# Reshaping a minibinder against an acyl-CoA thioester hydrolase

The starting design is a 66-residue minibinder that lays its first strand alongside a strand of its target, an acyl-CoA thioester hydrolase from Tindallia.

Target sequence: MQPVHSAVKDYRFYHQIRVRYPEVDMQQIVFNANYLTYLDMAWVEYLRNIGLDYGELLKNHEFDSVVAKVTMEYKKPARYDEVLDIYVRVPKLGNKSIPIHFTVCKEGTEEIVLEGEIFHVSYDFEKELSCPIPAFVEEKIRLFEGF

Starting design: MPDRARYIKGVNFSFNPDTKESTVEFEVSFGGRTYTFSLEGKDPNSDLALRIALEKLDRYIERLRS

Structure prediction before any mutation:
């Protein structure tokens, strides 16, 4: 078992979702690709939890990013109508990079469905170049995570 | 029709924003063996790239089963 993850106790935030019918196959198991959507949704909610409205930041060109890497390890299937706790943390920050760790558990348990990492790079779409993470974004993440 | 949830152990996506090159890689366990299936592209959308790669993986797995 190779952890790309933090232990559940290392997380300070999670977002809950209920698996809906469009998200599952004929065996009522979540399609592998739909987990990426869940992780992206939980990341937006993480940002909201620490006082950042990602939609407004994008609209105002205050903080943009690109996904440079996704790693997902599927441990167990999730099924229609199950509730998932999607844990999200940022274990460290680079000058331009935000590694995000995810652990997805069945509701109220430490039964792991998926462990993942999404690597965001701060980006200036007008210049088409990576750029440093804005100070106000970095500060809120550091304050929340305690590093 | 393959049951991907039973065979796919891991997914890696990478995208280089400077070169616009992308890669999707699957780790697949089938018939007691581990396989790596990789697909290169120029797709910045990780969700779309993943979905396209899954369709091609399905064809690959079908050949292994026959």
């Amino acid at each position: 078992m190779q952890p790309v993850h933090s232990a559940v106790k290392d997380y300070r935030f999670y977002h809950q979702i209920r698996v809906r019918y469009p998200e599952v196959d004929m065996q009522q198991i979540v399609f592998n690709a739909n987990y990426l959507t869940y992780l992206d949704m939980a990341w937006v909610e993480y940002l909201r939890n620490i006082g950042l409205d990602y939609g407004e930041l994008l609209k105002n060109h205050e903080f943009d990013s690109v996904v440079a890497k996704v790693t997902m390890e599927y441990k167990k299937p999730a099924r229609y109508d199950e509730v998932l706790d999607i844990y999200v943390r940022v274990p460290k920050l680079g000058n331009k990079s935000i590694p995000i760790h995810f652990t997805v558990c069945k509701e109220g348990t430490e039964e792991i469905v998926l462990e993942g990492e999404i690597f965001h790079v701060s980006y200036d779409f007008e210049k088409e170049l990576s750029c440093p993470i804005p100070a106000f974004v970095e500060e809120k993440i550091r304050l929340f995570e305690g590093f | 029709m393959p049951d991907r949830a039973r065979y796919i152990k891991g997914v890696n996506f990478s995208f280089n924003p400077d070169t616009k090159e992308s890669t999707v890689e699957f780790e697949v366990s089938f018939g007691g063996r581990t396989y790596t299936f990789s697909l290169e592209g120029k797709d910045p959308n990780s969700d779309l790239a993943l979905r396209i790669a899954l369709e091609k993986l399905d064809r690959y797995i079908e050949r292994l089963r026959s």

The binder's Lys9, Val11, Phe13 and Phe15 form backbone hydrogen bonds with the target's Tyr74, Met72, Val70 and Ala68, respectively. Beside this pairing, Leu50, Arg51 and Leu54 of the binder's helix rest on Ala33 in a target helix.

Nothing here is measured in a lab: every structure and outcome is computed. Each round makes one or two swaps in the incumbent, the best binder so far.

## Round 1: Arg4 to His, Lys20 to Ala

Arg4, in a binder loop, grazes the target's Phe31 and Asn32, while Lys20, in the second strand, brushes its Tyr123 and Glu128. With His4 and Ala20, the modelled complex seems just as tightly bound. Neither new residue keeps a steady contact, so those light touches probably contribute little. The starting design remains the incumbent.

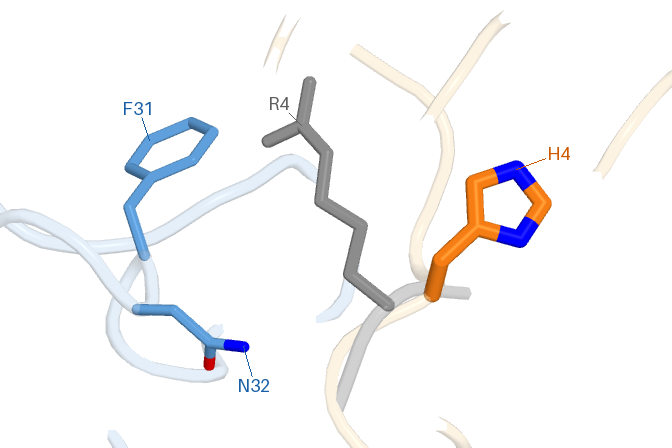
Arg4 to His near the target's Phe31 and Asn32, with the old side chain gray, the new one orange and target residues blue. Here and below, any dashes link polar atoms that lie close in one sampled model; a bond that most other predictions lack is treated as absent in the text.

## Round 2: Phe13 to Ile

Phe13, on the pairing strand, packs against the target's Val67 and Val70. Benchmarked against the incumbent, the Ile13 variant ranks about equally for predicted binding. It loses Val67 but keeps both the packing and the backbone bond with Val70, suggesting that a smaller hydrophobic group suffices. Phe13 stays.

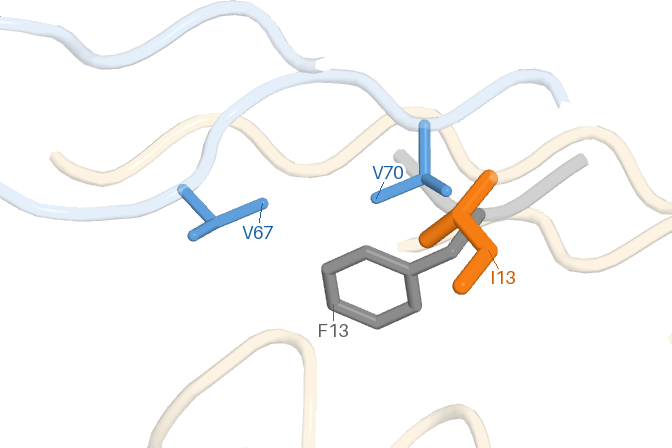
Phe13 to Ile, with the target's Val67 and Val70.

## Round 3: Ser14 to Glu

Ser14, on the same strand, only skims the target's Ala68 and Lys69. Carrying Glu14, the binder is essentially unchanged in predicted binding. Glutamate could pair with that lysine, but the contact stays faint. The pose shifts, trading some packing on the target's Ala33 for packing elsewhere, and the swap is dropped.

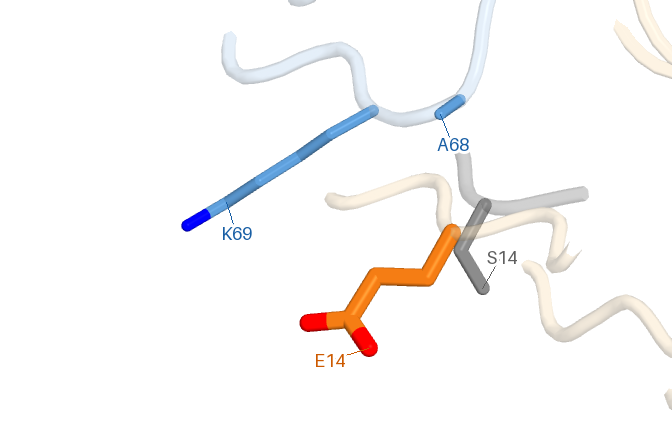
Ser14 to Glu, with the target's Ala68 and Lys69.

## Round 4: Val11 to Thr

Val11 packs from the pairing strand against the target's Met72 and Tyr74. With Thr11, the modelled complex seems more loosely bound. The backbone bond and packing on Met72 survive, but Tyr74 is lost, and in a shifted pose the binder's Leu50 and Arg51 leave the target's Ala33. Replacing a methyl with a hydroxyl may leave too little nonpolar surface to span both neighbors. Val11 stays.

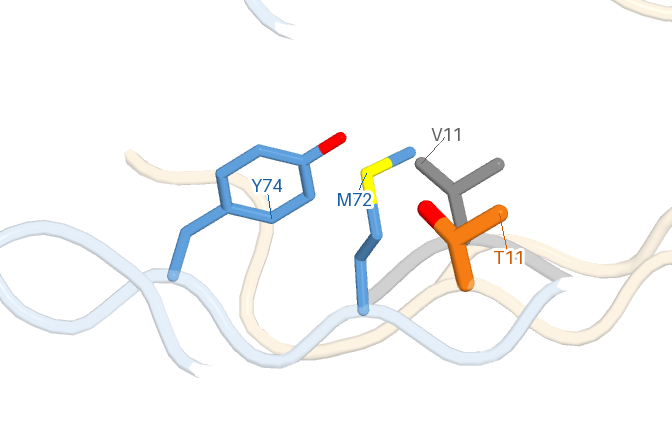
Val11 to Thr, with the target's Met72 and Tyr74.

## Round 5: Ser46 to Ile

Ser46, in the binder's helix, lightly touches the target's Leu36, Val67 and Val70. Against the incumbent, the Ile46 variant ranks lower for predicted binding. Isoleucine packs on Leu36 and Val70, yet the binder's Arg51 loses its packing on the target's Ala33. The chemistry suits this greasy patch, but the bulk may disturb how the helix sits. Ser46 stays.

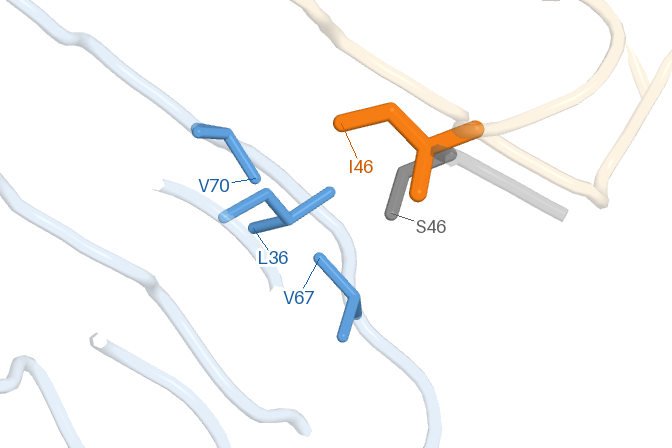
Ser46 to Ile, with the target's Leu36, Val67 and Val70.

## Round 6: Asp3 to Asn, Arg51 to Gln

Asp3, in a loop, lies near the like charge of the target's Asp25. Arg51, in the helix, packs on the target's Ala33 and hydrogen-bonds to its Asn34. Carrying Asn3 and Gln51, the binder is impaired in predicted binding. Asn3 packs on Asp25 and hydrogen-bonds to it, while Gln51 holds no steady contact. Losing arginine's reach plausibly outweighs the relief of repulsion, though the effects cannot be separated. Both swaps are discarded.

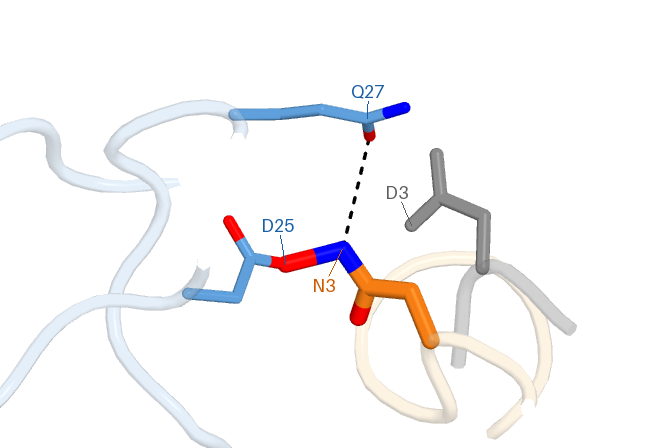
Asp3 to Asn, with the target's Asp25 and Gln27.

## Round 7: Val11 to Phe, Leu54 to Lys

Val11 spans the target's Met72 and Tyr74, and the helix residue Leu54 rests on its Ala33. With Phe11 and Lys54, the modelled complex seems less tightly bound. The ring keeps valine's partners and adds the target's Leu36 and Val70, but Lys54 finds no stable partner. Crowding by the ring or a charge in place of leucine could be responsible. Neither is kept.

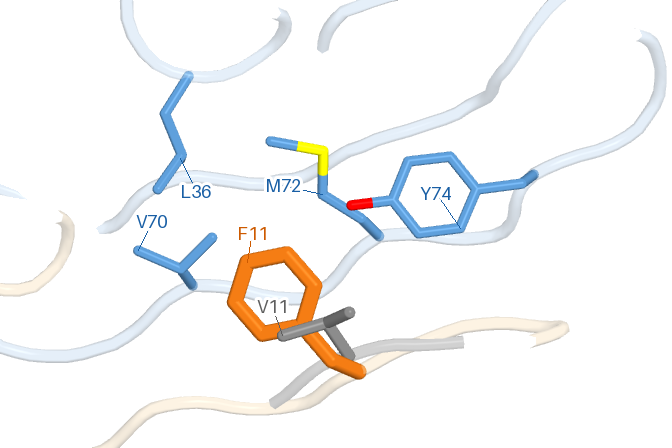
Val11 to Phe, with the target's Leu36, Val70, Met72 and Tyr74.

## Round 8: Ser46 to Val

Ser46 again starts from glancing contact with the target's Leu36, Val67 and Val70. The Val46 variant ranks about level with the incumbent for predicted binding. Valine packs on Leu36 without the loss elsewhere that accompanied isoleucine, which suggests limited room here. The incumbent stands.

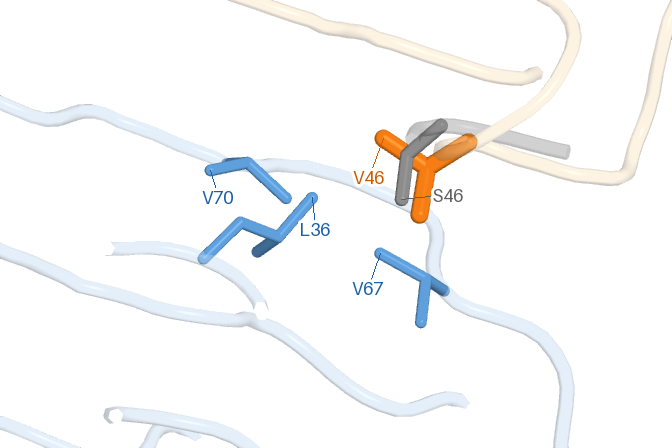
Ser46 to Val, with the target's Leu36, Val67 and Val70.

## Round 9: Gly10 to Arg

Gly10, in the pairing strand, makes only slight contact with the target's Met72, Glu73 and Tyr74. Carrying Arg10, the binder is improved in predicted binding. The new side chain packs on Glu73, placing a positive charge by an acid. Replacing flexible glycine may also steady the strand. This variant becomes the incumbent.

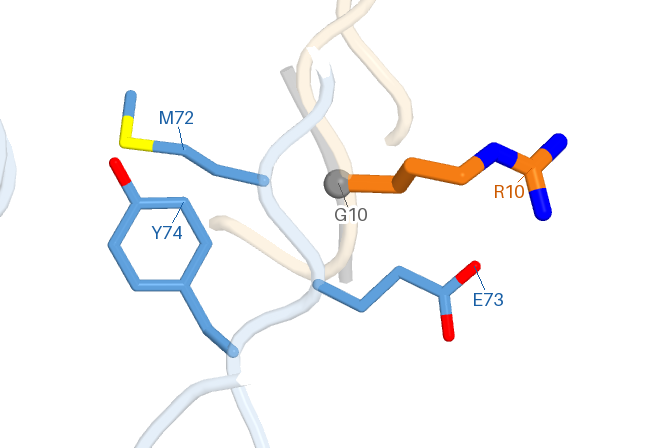
Gly10 to Arg, with the target's Met72, Glu73 and Tyr74.

## Round 10: Arg6 to Gln

Arg6, in the loop before the pairing strand, has no steady target contact. With Gln6, the modelled complex seems as tightly bound as before. Glutamine finds no partner either, so the charge appears dispensable in this pose. Arg6 stays.

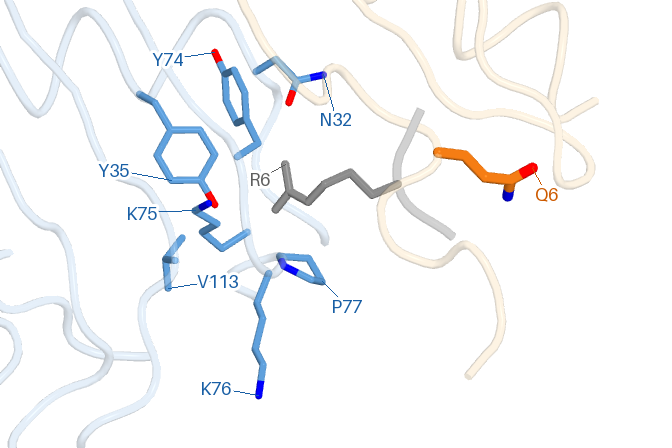
Arg6 to Gln, with target residues including Tyr74, Lys75, Lys76 and Pro77.

## Round 11: Ile8 to His

Ile8, in the same loop, packs against the target's Asn32 and Tyr74. Compared with the incumbent, the His8 variant ranks about equally for predicted binding. Histidine instead hydrogen-bonds to the target's Glu73 and packs on it and Lys75, while the binder's Lys9 picks up the vacated partners. The exchange apparently balances out, and Ile8 is retained.

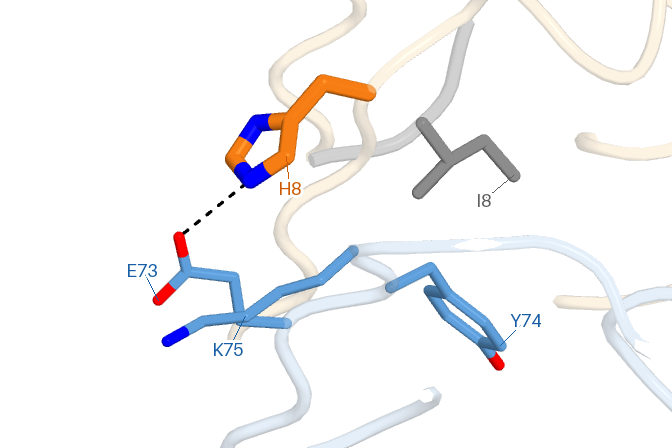
Ile8 to His, with the target's Glu73, Tyr74 and Lys75 and the old binder laid onto the new pose.

## Round 12: Lys9 to Leu

Lys9 joins the pairing strand to the target's Tyr74 through a backbone hydrogen bond. Carrying Leu9, the binder is weaker in predicted binding. That bond persists, so the contacts do not explain the decline. Lys9 stays.

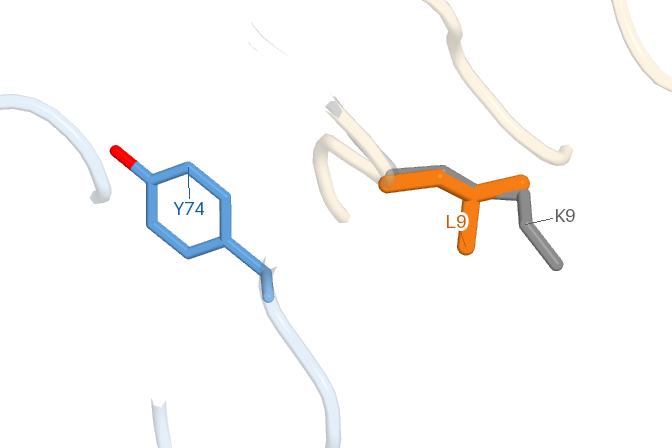
Lys9 to Leu, with the target's Tyr74.

## Round 13: Arg51 to Ala, Glu55 to Ala

In the incumbent, Arg51 now packs on the target's Leu36, hydrogen-bonds to its Thr37 and forms a salt bridge with its Asp40. Glu55, a helical turn away, just grazes the target's Ala33. With both as alanine, the modelled complex seems far more loosely bound. Neither alanine holds a steady contact. Arginine's long, charged side chain is the likelier loss, although it is not tested alone. Both swaps are rejected.

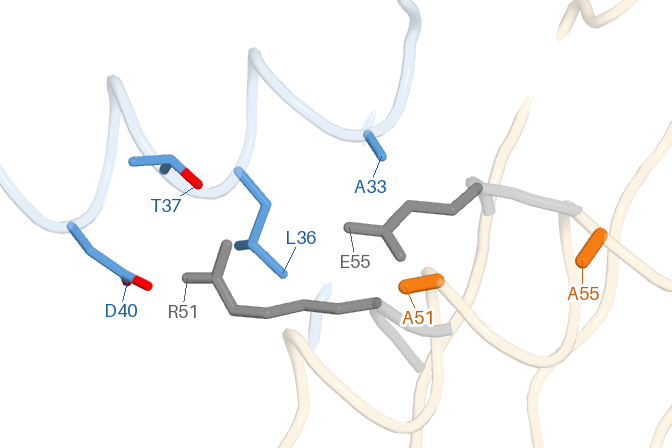
Arg51 to Ala and Glu55 to Ala, with the target's Ala33, Leu36, Thr37 and Asp40.

## Round 14: Met1 to Phe, Asp58 to Arg

Met1, at the binder's tip, has no steady contact. Asp58, in the helix, packs on the target's Phe31 and Asn32 and hydrogen-bonds to Asn32 and the backbone there and at Ala33. The variant with Phe1 and Arg58 ranks alongside the incumbent for predicted binding. Phe1 reaches the target's Pro77, while Arg58 keeps only the packing on Phe31. Gain and loss may cancel, or both may be minor. Neither swap is adopted.

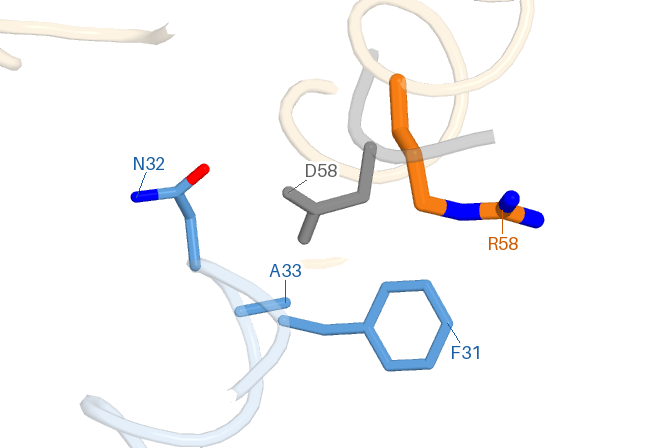
Asp58 to Arg, with the target's Phe31, Asn32 and Ala33.

## Round 15: Val11 to Glu, Leu54 to Val

Val11 lies against the target's Met72 and Tyr74, and Leu54 against its Ala33. Carrying Glu11 and Val54, the binder is about unchanged in predicted binding. The pose shifts and Val54 loses steady contact, but Glu11 packs on both of valine's partners and hydrogen-bonds to Tyr74. Covering both may matter more than being strictly hydrophobic. The incumbent stands.

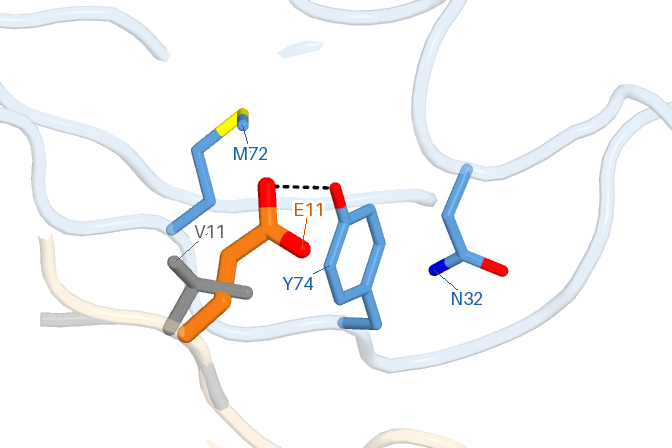
Val11 to Glu, with the target's Asn32, Met72 and Tyr74.

## Round 16: Asp58 to Tyr

Asp58 holds its packing and hydrogen bonds along the target's Phe31 to Ala33. With Tyr58, the modelled complex seems no more or less tightly bound. Tyrosine merely brushes the target's Asn32, implying that aspartate's bonds add little net benefit. Asp58 nonetheless stays.

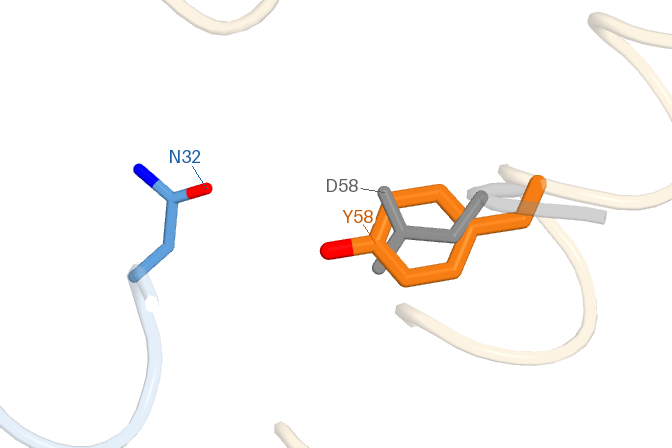
Asp58 to Tyr, with the target's Asn32 and the old binder laid onto the new pose.

## Round 17: Pro17 to Tyr, Asp18 to Leu

In the loop after the pairing strand, Pro17 packs on the target's Tyr123, while Asp18 has no steady partner. Benchmarked against the incumbent, the variant with Tyr17 and Leu18 ranks about equally for predicted binding. Tyr17 spreads across the target's Val66, Val121, Tyr123 and Ser130, and Leu18 stays unengaged. Losing proline's rigidity might offset the wider packing. Neither is carried forward.

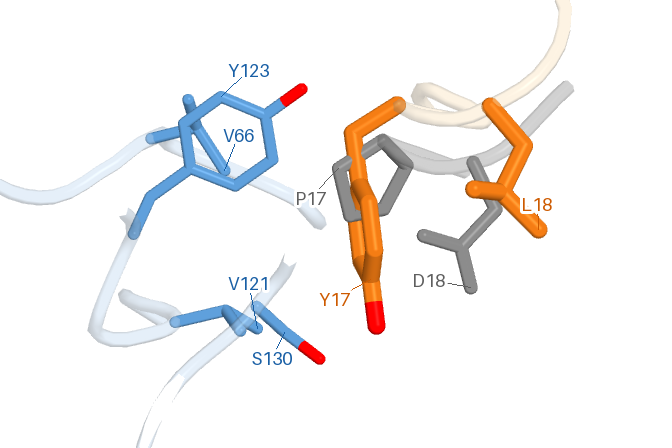
Pro17 to Tyr and Asp18 to Leu, with the target's Val66, Val121, Tyr123 and Ser130.

## Round 18: Asp3 to His, Ile8 to Val

Asp3 has no steady contact in the incumbent, and Ile8 packs on the target's Asn32 and Tyr74. Carrying His3 and Val8, the binder is stronger in predicted binding. His3 remains unengaged and Val8 keeps isoleucine's partners, so the contacts offer no explanation, and neither swap can take the credit alone. Both enter the new incumbent.

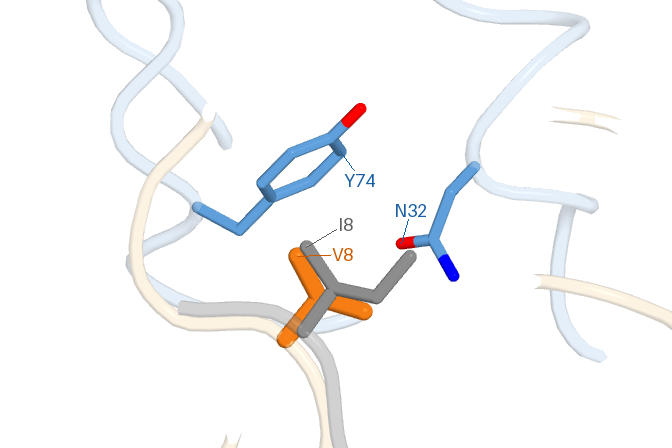
Ile8 to Val, with the target's Asn32 and Tyr74.

## Round 19: Val11 to Ile, Phe15 to Tyr

Val11 packs on the target's Met72 and Tyr74, and Phe15, further along the strand, packs and backbone-bonds with its Ala68. With Ile11 and Tyr15, the modelled complex seems more loosely bound. Tyr15 preserves phenylalanine's contacts, whereas Ile11 keeps its backbone bond but packs only on Tyr74. Incomplete coverage may again be the cost, though the added hydroxyl could also contribute. Both swaps are dropped.

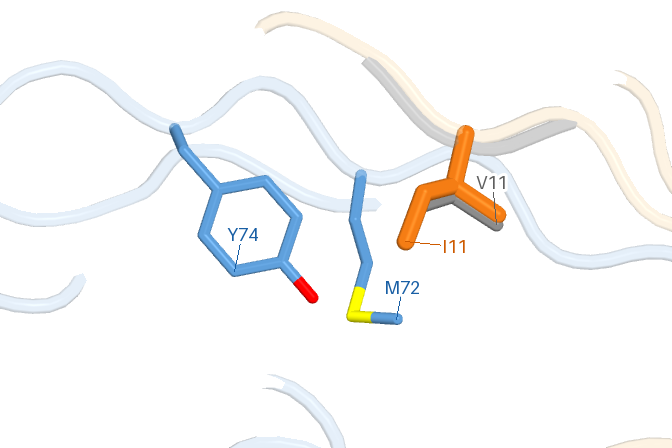
Val11 to Ile, with the target's Met72 and Tyr74.

## The resulting design

The best design is the round 18 incumbent, carrying Asp3 to His, Ile8 to Val and Gly10 to Arg. It ranks far above the start for predicted binding, and its interface is modelled with confidence.

Final design: MPHRARYVKRVNFSFNPDTKESTVEFEVSFGGRTYTFSLEGKDPNSDLALRIALEKLDRYIERLRS

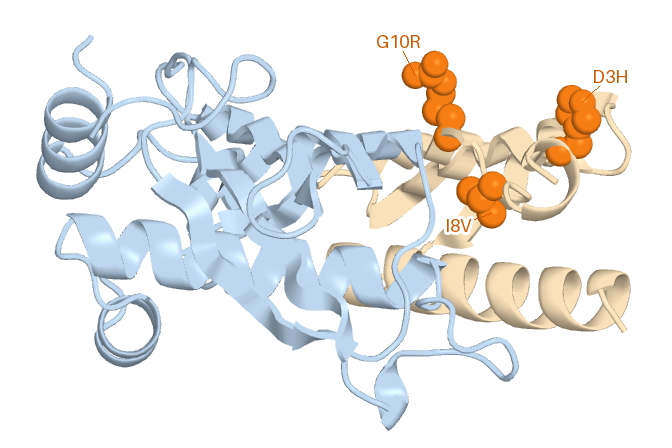
The final complex, with the target pale blue, the binder pale orange and side chains that differ from the start as orange spheres.

## What this target wants

The predictions favor a binder strand paired with the target's Ala68, Val70, Met72 and Tyr74. Along it, they favor arginine at position 10, which forms a salt bridge with the target's Glu73 in the final model, and a residue at 11 that covers both Met72 and Tyr74, as valine does. Position 13 accepts phenylalanine or isoleucine against the target's Val70. Ahead of the strand, His3 and Val8 are favored as a pair.

On the binder's helix, the models favor Arg51 reaching the target's Thr37 and Asp40, since both variants lacking it decline, albeit with a second swap present. Leu50 and Leu54 supply nonpolar packing around the target's Leu36, and position 46 is best kept no larger than valine. Position 58 and the loop positions tested are more forgiving.

The predictions argue against removing Arg51, and against leucine at 9, threonine at 11 or isoleucine at 46. They also caution against adding bulk merely to gain contacts, because wider packing here repeatedly brings no gain in predicted binding.